The target was an Ig-like domain-containing protein from Acanthochromis polyacanthus.

Target sequence: AQVSDVHAQTMIGVEKITADLGENVSLPCKAPNNNKTITAVEWSRPDQDPDYVLFYQDGYIHPHNQHPSYQHRVDLQDKELRDGNFSLILKNVTKEDTGRYKCYVYETGKTIELISIIDLEVHGEFVLRVQFVCHSAM

Starting nanobody, numbered sequentially along the chain: DVQLQASGGGSVQAGGSLRLSCVASQNISEFAILGWYRQVPGSQRERVALIFFDFTGYAGSVEGRFTISRDNAKNSIYLQMNNLKPEDSAVYYCRATDKGSYWGQGTQVTVSS

In silico complex, binder last:
Amino acid sequence: AQVSDVHAQTMIGVEKITADLGENVSLPCKAPNNNKTITAVEWSRPDQDPDYVLFYQDGYIHPHNQHPSYQHRVDLQDKELRDGNFSLILKNVTKEDTGRYKCYVYETGKTIELISIIDLEVHGEFVLRVQFVCHSAM
Amino acid sequence: DVQLQASGGGSVQAGGSLRLSCVASQNISEFAILGWYRQVPGSQRERVALIFFDFTGYAGSVEGRFTISRDNAKNSIYLQMNNLKPEDSAVYYCRATDKGSYWGQGTQVTVSS
């Protein structure tokens, strides 16, 4: 990576979040209040294809390019887009949800801005191992 | 199945211009999101320019220098790249999205200082 490109723009830190299997989690994304109108919010995983986790515009989540594994499992914290709180609610996490998530906002005036990078790690193999142990003791 | 054919890449000196073209095998008016991405070896593909619904959006690093456009009659998406810099060197991929995602094969842009 080019160091000069990173230092020429606002650096975005990576936030690490852990969750247990089956939990609901919130991945933070807060944009500064700068009087710009936000027209859309995108959450994506660059390591997947299709790579959208959520694309929110005009009051609803569009299915275009949404990875099927996130269907019906994602929402935005503030769907009114008033507070600049574009945090992702991801429900019932699985091991496959482990990965890097990026939050982009689309502004009137044509700029796409990266606001947040989250590394999510999902832990746990709780239920199936207990069931196997109990079954085998019979 | 949608086919996208990208072309127009090449070598140019810094400060120069190139125009990329991407021709689709079916009507591009049917896609909700159209765009150009770029990738250097060893890195993830990055967003360059997108058309979605009534809006266009550009990465900050190219805003003001690149222009995305579409011509529905020719089933084509374009990227006009002006004032090119060495850091714009990459393979450029066009993309069209409806319920699924379709990618072109890429076209190489090389900008020498």
């Amino acid at each position: 990576a080019q160091v000069s490109d990173v230092h020429a723009q606002t650096m975005i830190g990576v936030e690490k979040i852990t969750a247990d299997l089956g939990e609901n989690v919130s991945l933070p994304c807060k944009a500064p209040n700068n009087n710009k109108t936000i027209t859309a919010v995108e959450w994506s995983r660059p390591d997947q294809d299709p790579d959208y986790v959520l694309f929110y515009q005009d009051g609803y989540i569009h299915p275009h390019n949404q990875h099927p594994s996130y269907q019906h499992r994602v929402d935005l914290q503030d769907k009114e887009l008033r507070d600049g709180n574009f945090s992702l609610i991801l429900k019932n996490v699985t091991k496959e949800d482990t990965g890097r998530y990026k939050c982009y906002v689309y502004e009137t005036g044509k700029t796409i801005e990266l606001i947040s990078i989250i590394d999510l790690e999902v832990h746990g193999e709780f239920v199936l191992r207990v069931q196997f142990v109990c079954h085998s003791a019979m | 199945d949608v086919q996208l054919q990208a072309s127009g890449g090449g070598s140019v000196q810094a400060g120069g211009s190139l125009r990329l073209s991407c021709v689709a095998s079916q009507n591009i008016s049917e896609f909700a999101i159209l765009g150009w991405y770029r990738q250097v070896p060893g890195s993830q593909r990055e967003r360059v320019a997108l058309i979605f619904f009534d809006f266009t959006g550009y990465a900050g690093s190219v805003e003001g220098r690149f222009t995305i456009s579409r011509d529905n009659a020719k089933n084509s998406i374009y990227l006009q790249m002006n004032n090119l810099k060495p850091e714009d060197s990459a393979v450029y991929y066009c993309r069209a999205t409806d319920k699924g995602s379709y990618w072109g094969q890429g076209t190489q842009v090389t900008v020498s200082s």

All structures and effects described here were predicted by computation and evaluated at the binding interface, not measured.

The first variant, T97Y in the binder's CDR3, was predicted to bind about as tightly as the starting design. T97 rested against target N65. The tyrosine kept that contact, reached target P50 and hydrogen-bonded to the N65 backbone. These additions brought no net benefit, and the mutation was not kept.

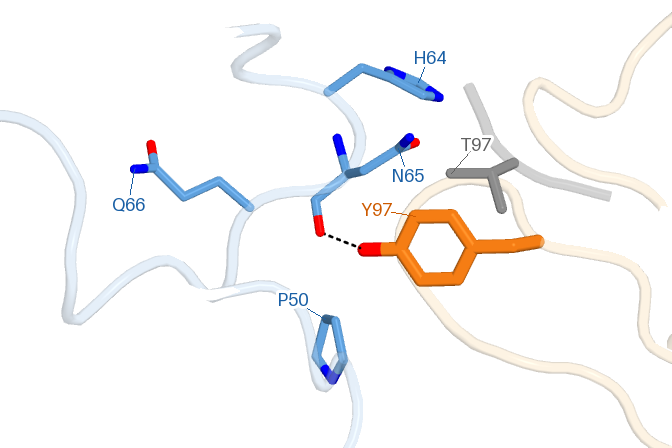
Binder mutation T97Y near target P50, H64, N65 and Q66, with the old side chain in gray, the new one in orange and target residues in blue. The close-ups each come from a single predicted structure, whose polar contacts are dashed; only those that persist from model to model count as bonds in the text.

K99T, also in CDR3, was predicted to be tolerated. The lysine only grazed target H64 and N65, and the shorter threonine grazed N65 alone. Neither its length nor its charge appeared important here, and K99 stayed.

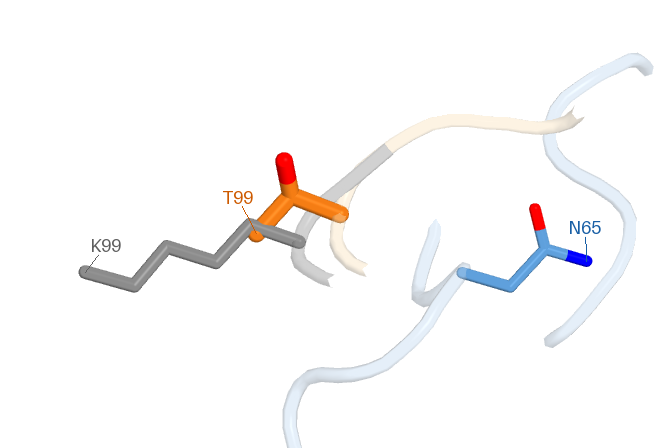
Binder mutation K99T near target N65.

Neutralizing the adjacent CDR3 residue with D98N left predicted binding essentially unchanged. The aspartate lay at the fringe of target H64 and N65, and the asparagine at the fringe of H64. Binder framework residue E63 gained a hydrogen bond to target T111, but without overall advantage, so the starting design stood.

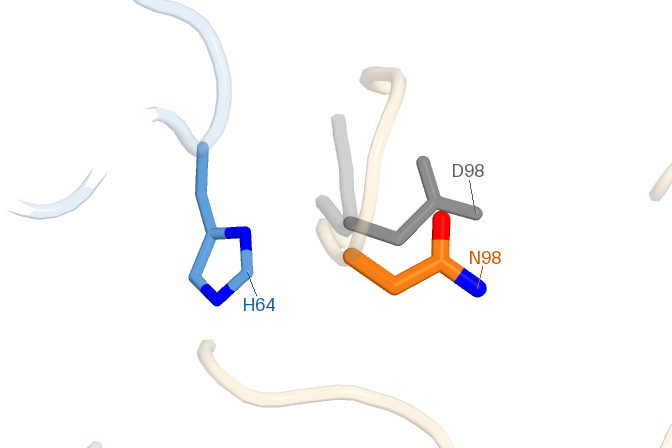
Binder mutation D98N near target H64.

In CDR1, I33F was predicted to be tolerated. The isoleucine leaned on target Y52, whereas the phenylalanine met target F55 and H64. The larger ring seemed to exchange one aromatic partner for others of similar value, and it was not adopted.

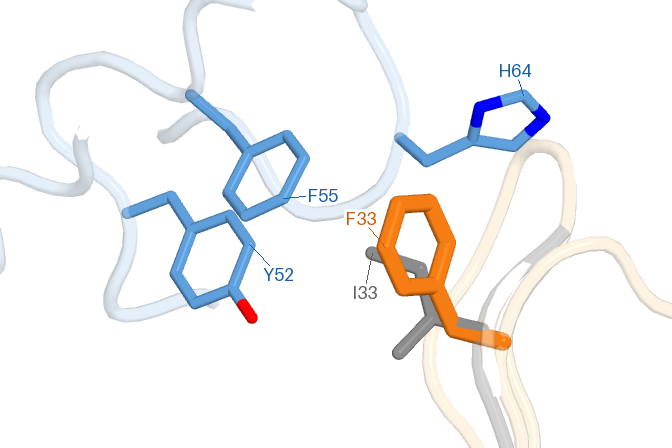
Binder mutation I33F with target Y52, F55 and H64.

The CDR1 pair A32S and I33S was predicted to weaken binding. Binder A32 had contacted target H64, and I33 target Y52. With the serines, the complex could not be modelled reliably, so no new contacts could be assigned. Losing nonpolar surface beside these rings was a plausible cause, although the two mutations were not separated. Both were discarded.

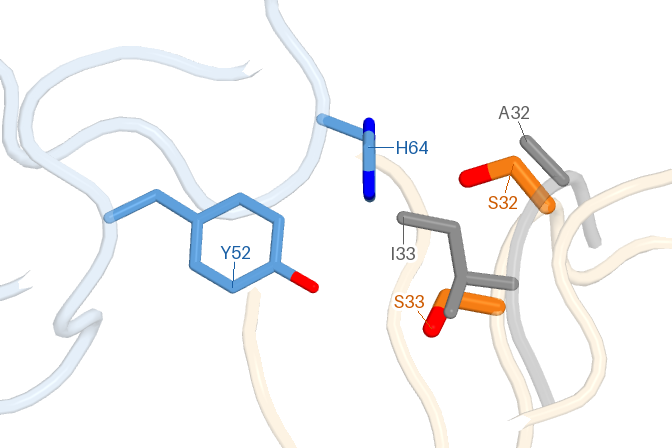
Binder mutations A32S and I33S near target Y52 and H64.

Combining I33T in CDR1 with T97I in CDR3 was predicted to be neutral. Binder T33 gave up the contact with target Y52 and hydrogen-bonded to target N65, while I97 lay against N65 as the threonine had. Elsewhere, binder F52 reached N65, R95 formed a salt bridge with target D49, and K99 made a backbone hydrogen bond with target H64. Position 33 could therefore hold a polar residue in this combination, perhaps because the new contacts compensated. Neither mutation was kept.

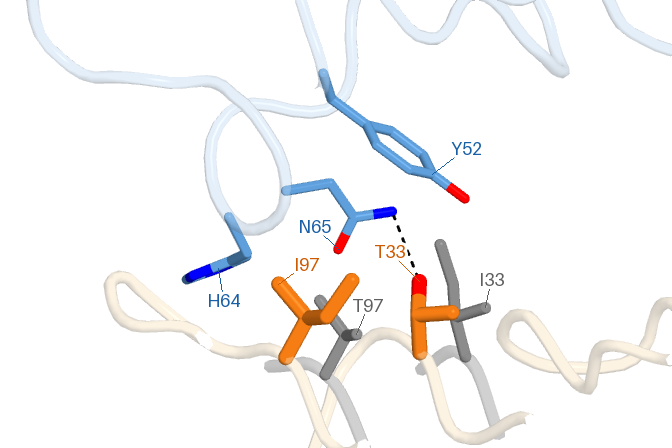
Binder mutations I33T and T97I with target Y52, H64 and N65.

F55Y in the binder's CDR2 was predicted to bind much like the starting design. The phenylalanine skimmed target T39 and Q57, and the tyrosine settled more fully against both. Its hydroxyl suited those polar neighbors in principle, but the closer fit gave no gain and was not carried forward.

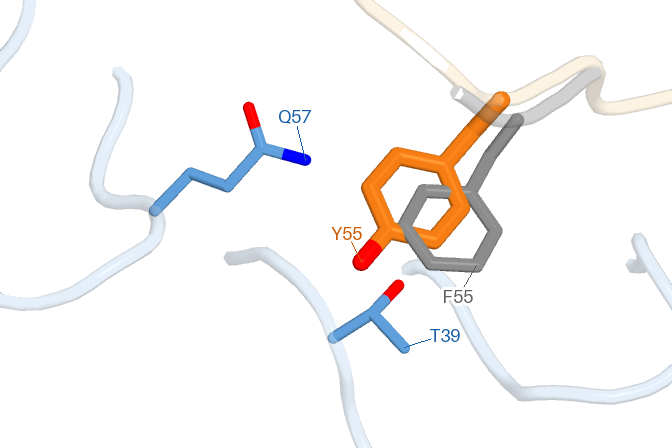
Binder mutation F55Y with target T39 and Q57.

I33F together with the CDR3 mutation S101T was predicted to be tolerated. This time binder F33 retained target Y52 while adding target F55 and H64. T101, like the serine, remained peripheral to target D49 and N65, and it also brushed P50. Binder framework residue R47 lost its salt bridge to target D51, which may have offset the added aromatic contact. The starting design remained the best design so far.

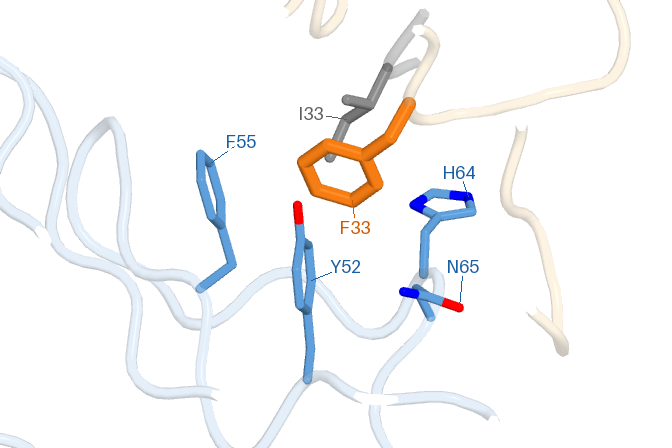
Binder mutation I33F with target Y52, F55, H64 and N65.

The CDR2 mutation Y58L was predicted neither to strengthen nor to weaken binding. Binder Y58 formed backbone-to-backbone hydrogen bonds with target K110 and I112, and its ring lay against K110. Leucine lost the side-chain contact but preserved the hydrogen bonds, suggesting that the backbone did most of the work here. The tyrosine was retained.

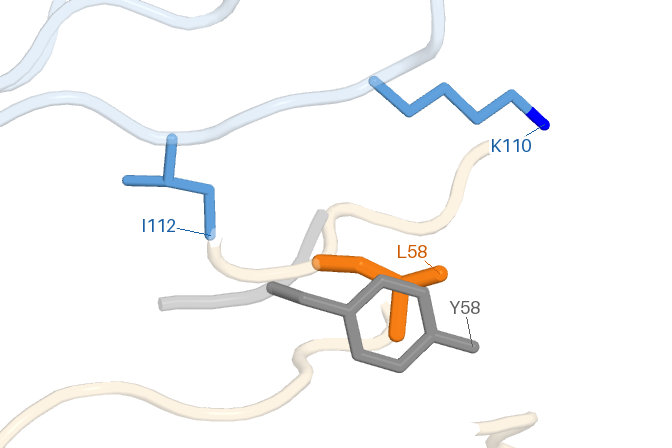
Binder mutation Y58L with target K110 and I112.

F53L, also in CDR2, was predicted to strengthen binding. The phenylalanine had rested on target H62, whereas the leucine had no consistent partner. Neighboring binder F52 gained contact with target H64, while binder R47 lost its hydrogen bond to target S44, its salt bridge to D51 and its contact with Y104. Removing the ring may have let the loop seat differently, but the contacts did not clearly explain the gain. This variant became the best design so far.

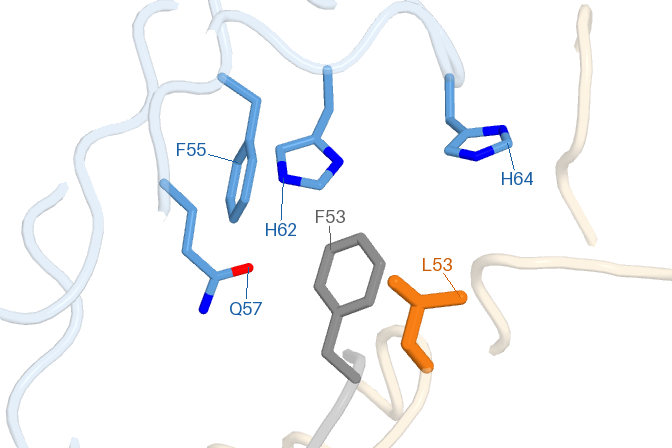
Binder mutation F53L near target F55, Q57, H62 and H64.

On that background, G100D in CDR3 was predicted to be damaging. The glycine just reached target P50, and the aspartate made no lasting contact. Binder F52 moved from target H64 to Q57, while binder Q44 and R47 picked up target K102 and Y104, respectively. Because target P50 lies between D49 and D51, the added negative charge may have been repelled, or the binder loop may have needed glycine's flexibility. The mutation was dropped.

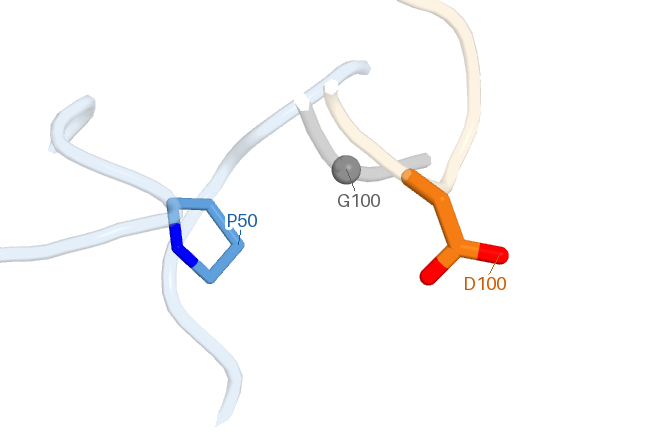
Binder mutation G100D near target P50.

The G57N variant, altered in CDR2, was predicted to bind more weakly than the best design so far. The glycine sat lightly beside target K110 and I112, and the asparagine pressed against target Y106 and I112. Binder F55 lost its contact with Y106, although binder Q44 gained a hydrogen bond to target K102 and R47 engaged target Y104. A side chain at position 57 probably crowded the loop beside the backbone pairing at binder Y58. The glycine was kept.

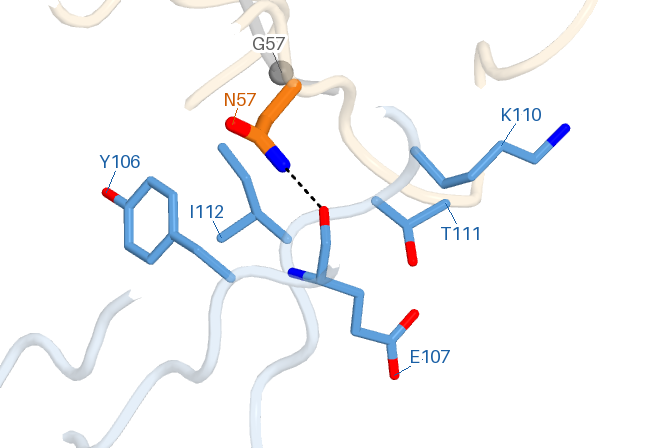
Binder mutation G57N with target Y106, K110 and I112.

F55L in CDR2 combined with D98Y in CDR3 was predicted to be advantageous. Binder F55 had contacted target Y106 and I112, and the leucine instead nestled among target F55, Y106 and T108. Binder D98 had shared a backbone hydrogen bond with target N65, while Y98 showed no stable contact. Binder T56 gained backbone hydrogen bonds to target T108 and G109, and binder R47 took up contact with I112 as L50 lost it. The smaller leucine may have let CDR2 approach the target loop more closely, but neither mutation was tested alone. Both joined F53L in the best design so far.

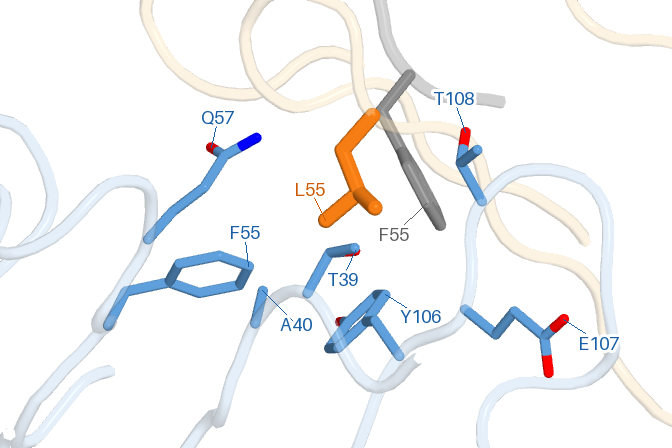
Binder mutation F55L with target A40, F55, Y106 and T108.

F52K in CDR2 was predicted to weaken binding severely. Binder F52 lay against the rings of target F55 and H62, and with lysine no dependable binding arrangement emerged. A flexible, charged side chain was probably a poor substitute on this aromatic surface, so the phenylalanine stayed.

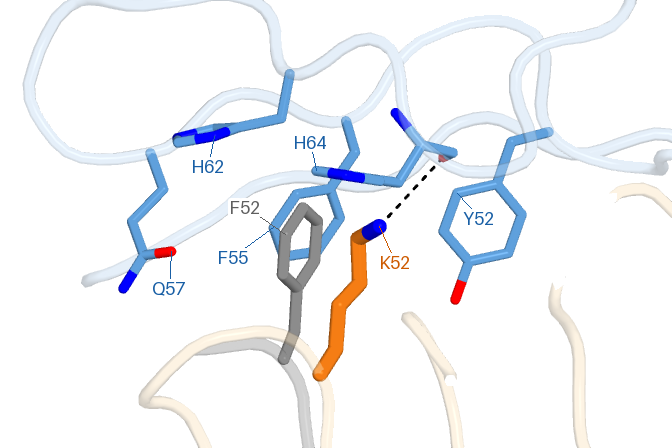
Binder mutation F52K near target Y52, F55, Q57, H62 and H64.

The G57I variant was predicted to bind far more weakly. Glycine had made only glancing contact with target K110 and I112, and the isoleucine variant could not be placed on the target with confidence. Since both a polar and a hydrophobic replacement had fared poorly, the position likely required glycine's small size or backbone freedom. The mutation was discarded.

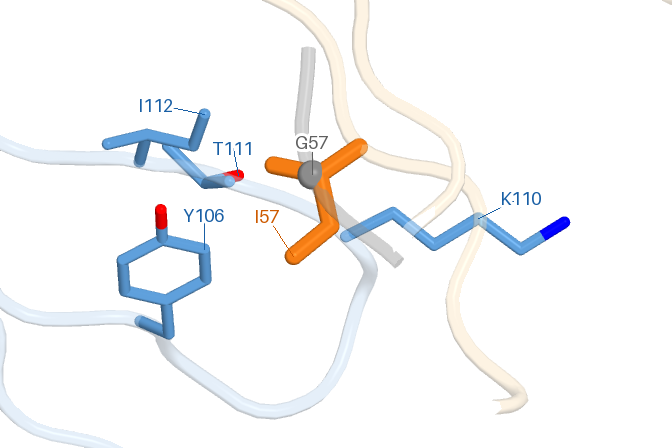
Binder mutation G57I near target Y106, K110, T111 and I112.

G100D, now applied to the design carrying F55L and D98Y, was predicted to be strongly damaging. The glycine again lay at the edge of target P50, but the aspartate left the modelled complex too uncertain to interpret. The result was consistent with charge repulsion or loop strain, as before, and G100 remained.

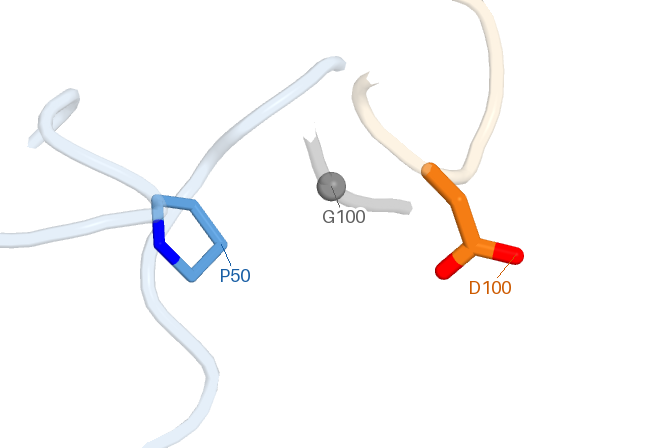
Binder mutation G100D near target P50.

The R95K variant, changed at the base of CDR3, was predicted to bind much more tightly. The arginine formed a salt bridge with target D51, whereas the lysine only loosely approached D49 and D51. New contacts appeared elsewhere: the backbone of binder F31 hydrogen-bonded to target N65, binder I33 reached target F55, and binder L50 reached target Y106. Lysine may have kept a positive charge near the acidic loop while its slimmer tip let CDR1 and CDR2 settle closer. This variant became the best design so far.

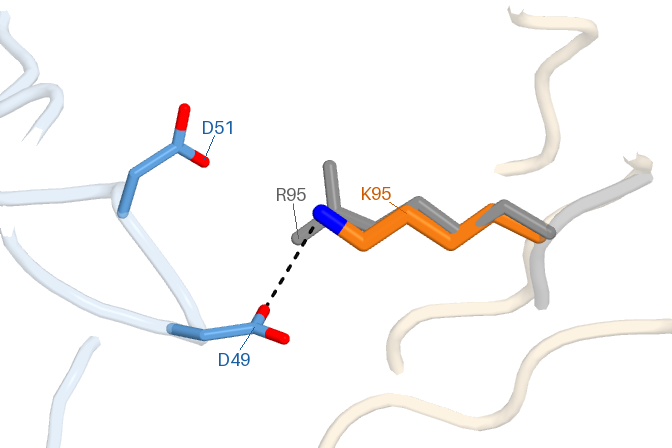
Binder mutation R95K with target D49 and D51.

I33L in CDR1 was predicted to be highly damaging. The isoleucine contacted target Y52, F55 and N65, and the leucine kept Y52 and N65 but lost F55. The hydrogen bond from binder F31 to N65 also disappeared, as did the contacts of binder F52 with target Q57 and binder L55 with target A40. New contacts of binder A32 with target H64 and binder L50 with target I112 did not compensate. Earlier backgrounds had tolerated phenylalanine, and threonine alongside T97I, so the sensitivity to shape may have been specific to this more closely fitted interface. I33 was retained.

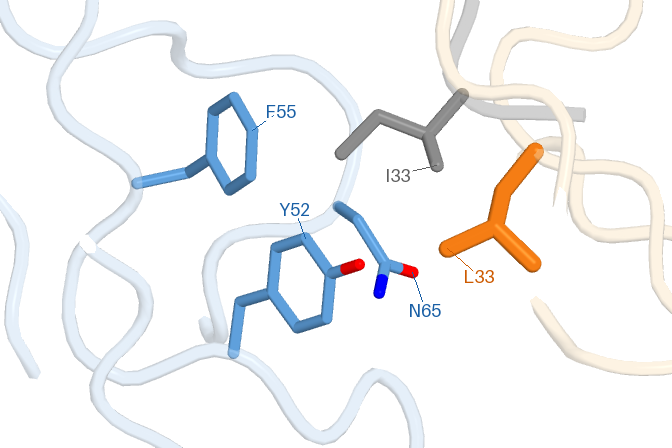
Binder mutation I33L with target Y52, F55 and N65.

The best design overall carried F53L, F55L, R95K and D98Y. It was predicted to bind much more tightly than the starting design, with a confidently modelled interface.

Final sequence: DVQLQASGGGSVQAGGSLRLSCVASQNISEFAILGWYRQVPGSQRERVALIFLDLTGYAGSVEGRFTISRDNAKNSIYLQMNNLKPEDSAVYYCKATYKGSYWGQGTQVTVSS

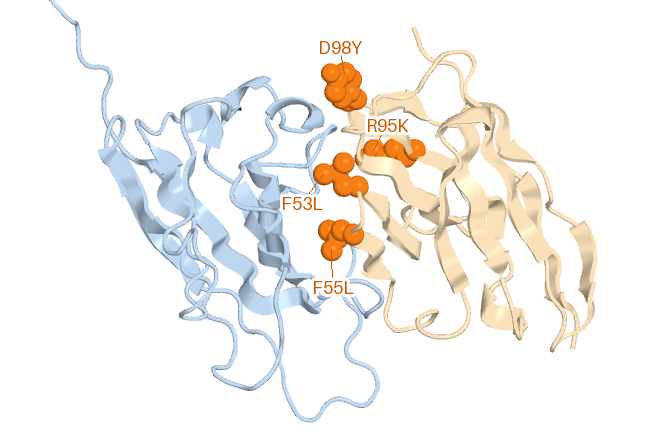
The final complex, with the target in pale blue, the binder in pale orange and side chains that differ from the start as orange spheres.

Overall, the predictions favored a binder that covered the target's aromatic surface with well-fitted hydrophobic side chains. Binder I33 met target Y52, F55 and N65, binder F52 met target F55, Q57 and H62, and binder L50 and L55 lay against target F55 and Y106. Leucine was preferred to phenylalanine at binder position 53, and at position 55 when paired with D98Y.

Backbone hydrogen bonds flanked this core. Binder T56 and Y58 paired with the target loop from T108 to I112, while binder F31, T97 and K99 bonded to target H64 and N65, with Y98 resting against H64. The side chains at binder positions 58, 97 and 99 tolerated the replacements tried in the starting design. Near the target's acidic residues, binder R47 formed a salt bridge with E42, S101 hydrogen-bonded to D49, and lysine was favored over arginine at position 95.

The predictions favored keeping glycine at binder positions 57 and 100. They argued against lysine at position 52, aspartate facing the target's D49–D51 loop, paired serines at positions 32 and 33, and leucine at position 33 in the final background. Extra contacts at a mutated residue did not by themselves improve predicted binding, and the gains came instead with smaller side chains at positions 53, 55 and 95 and with shifts in the contacts around them.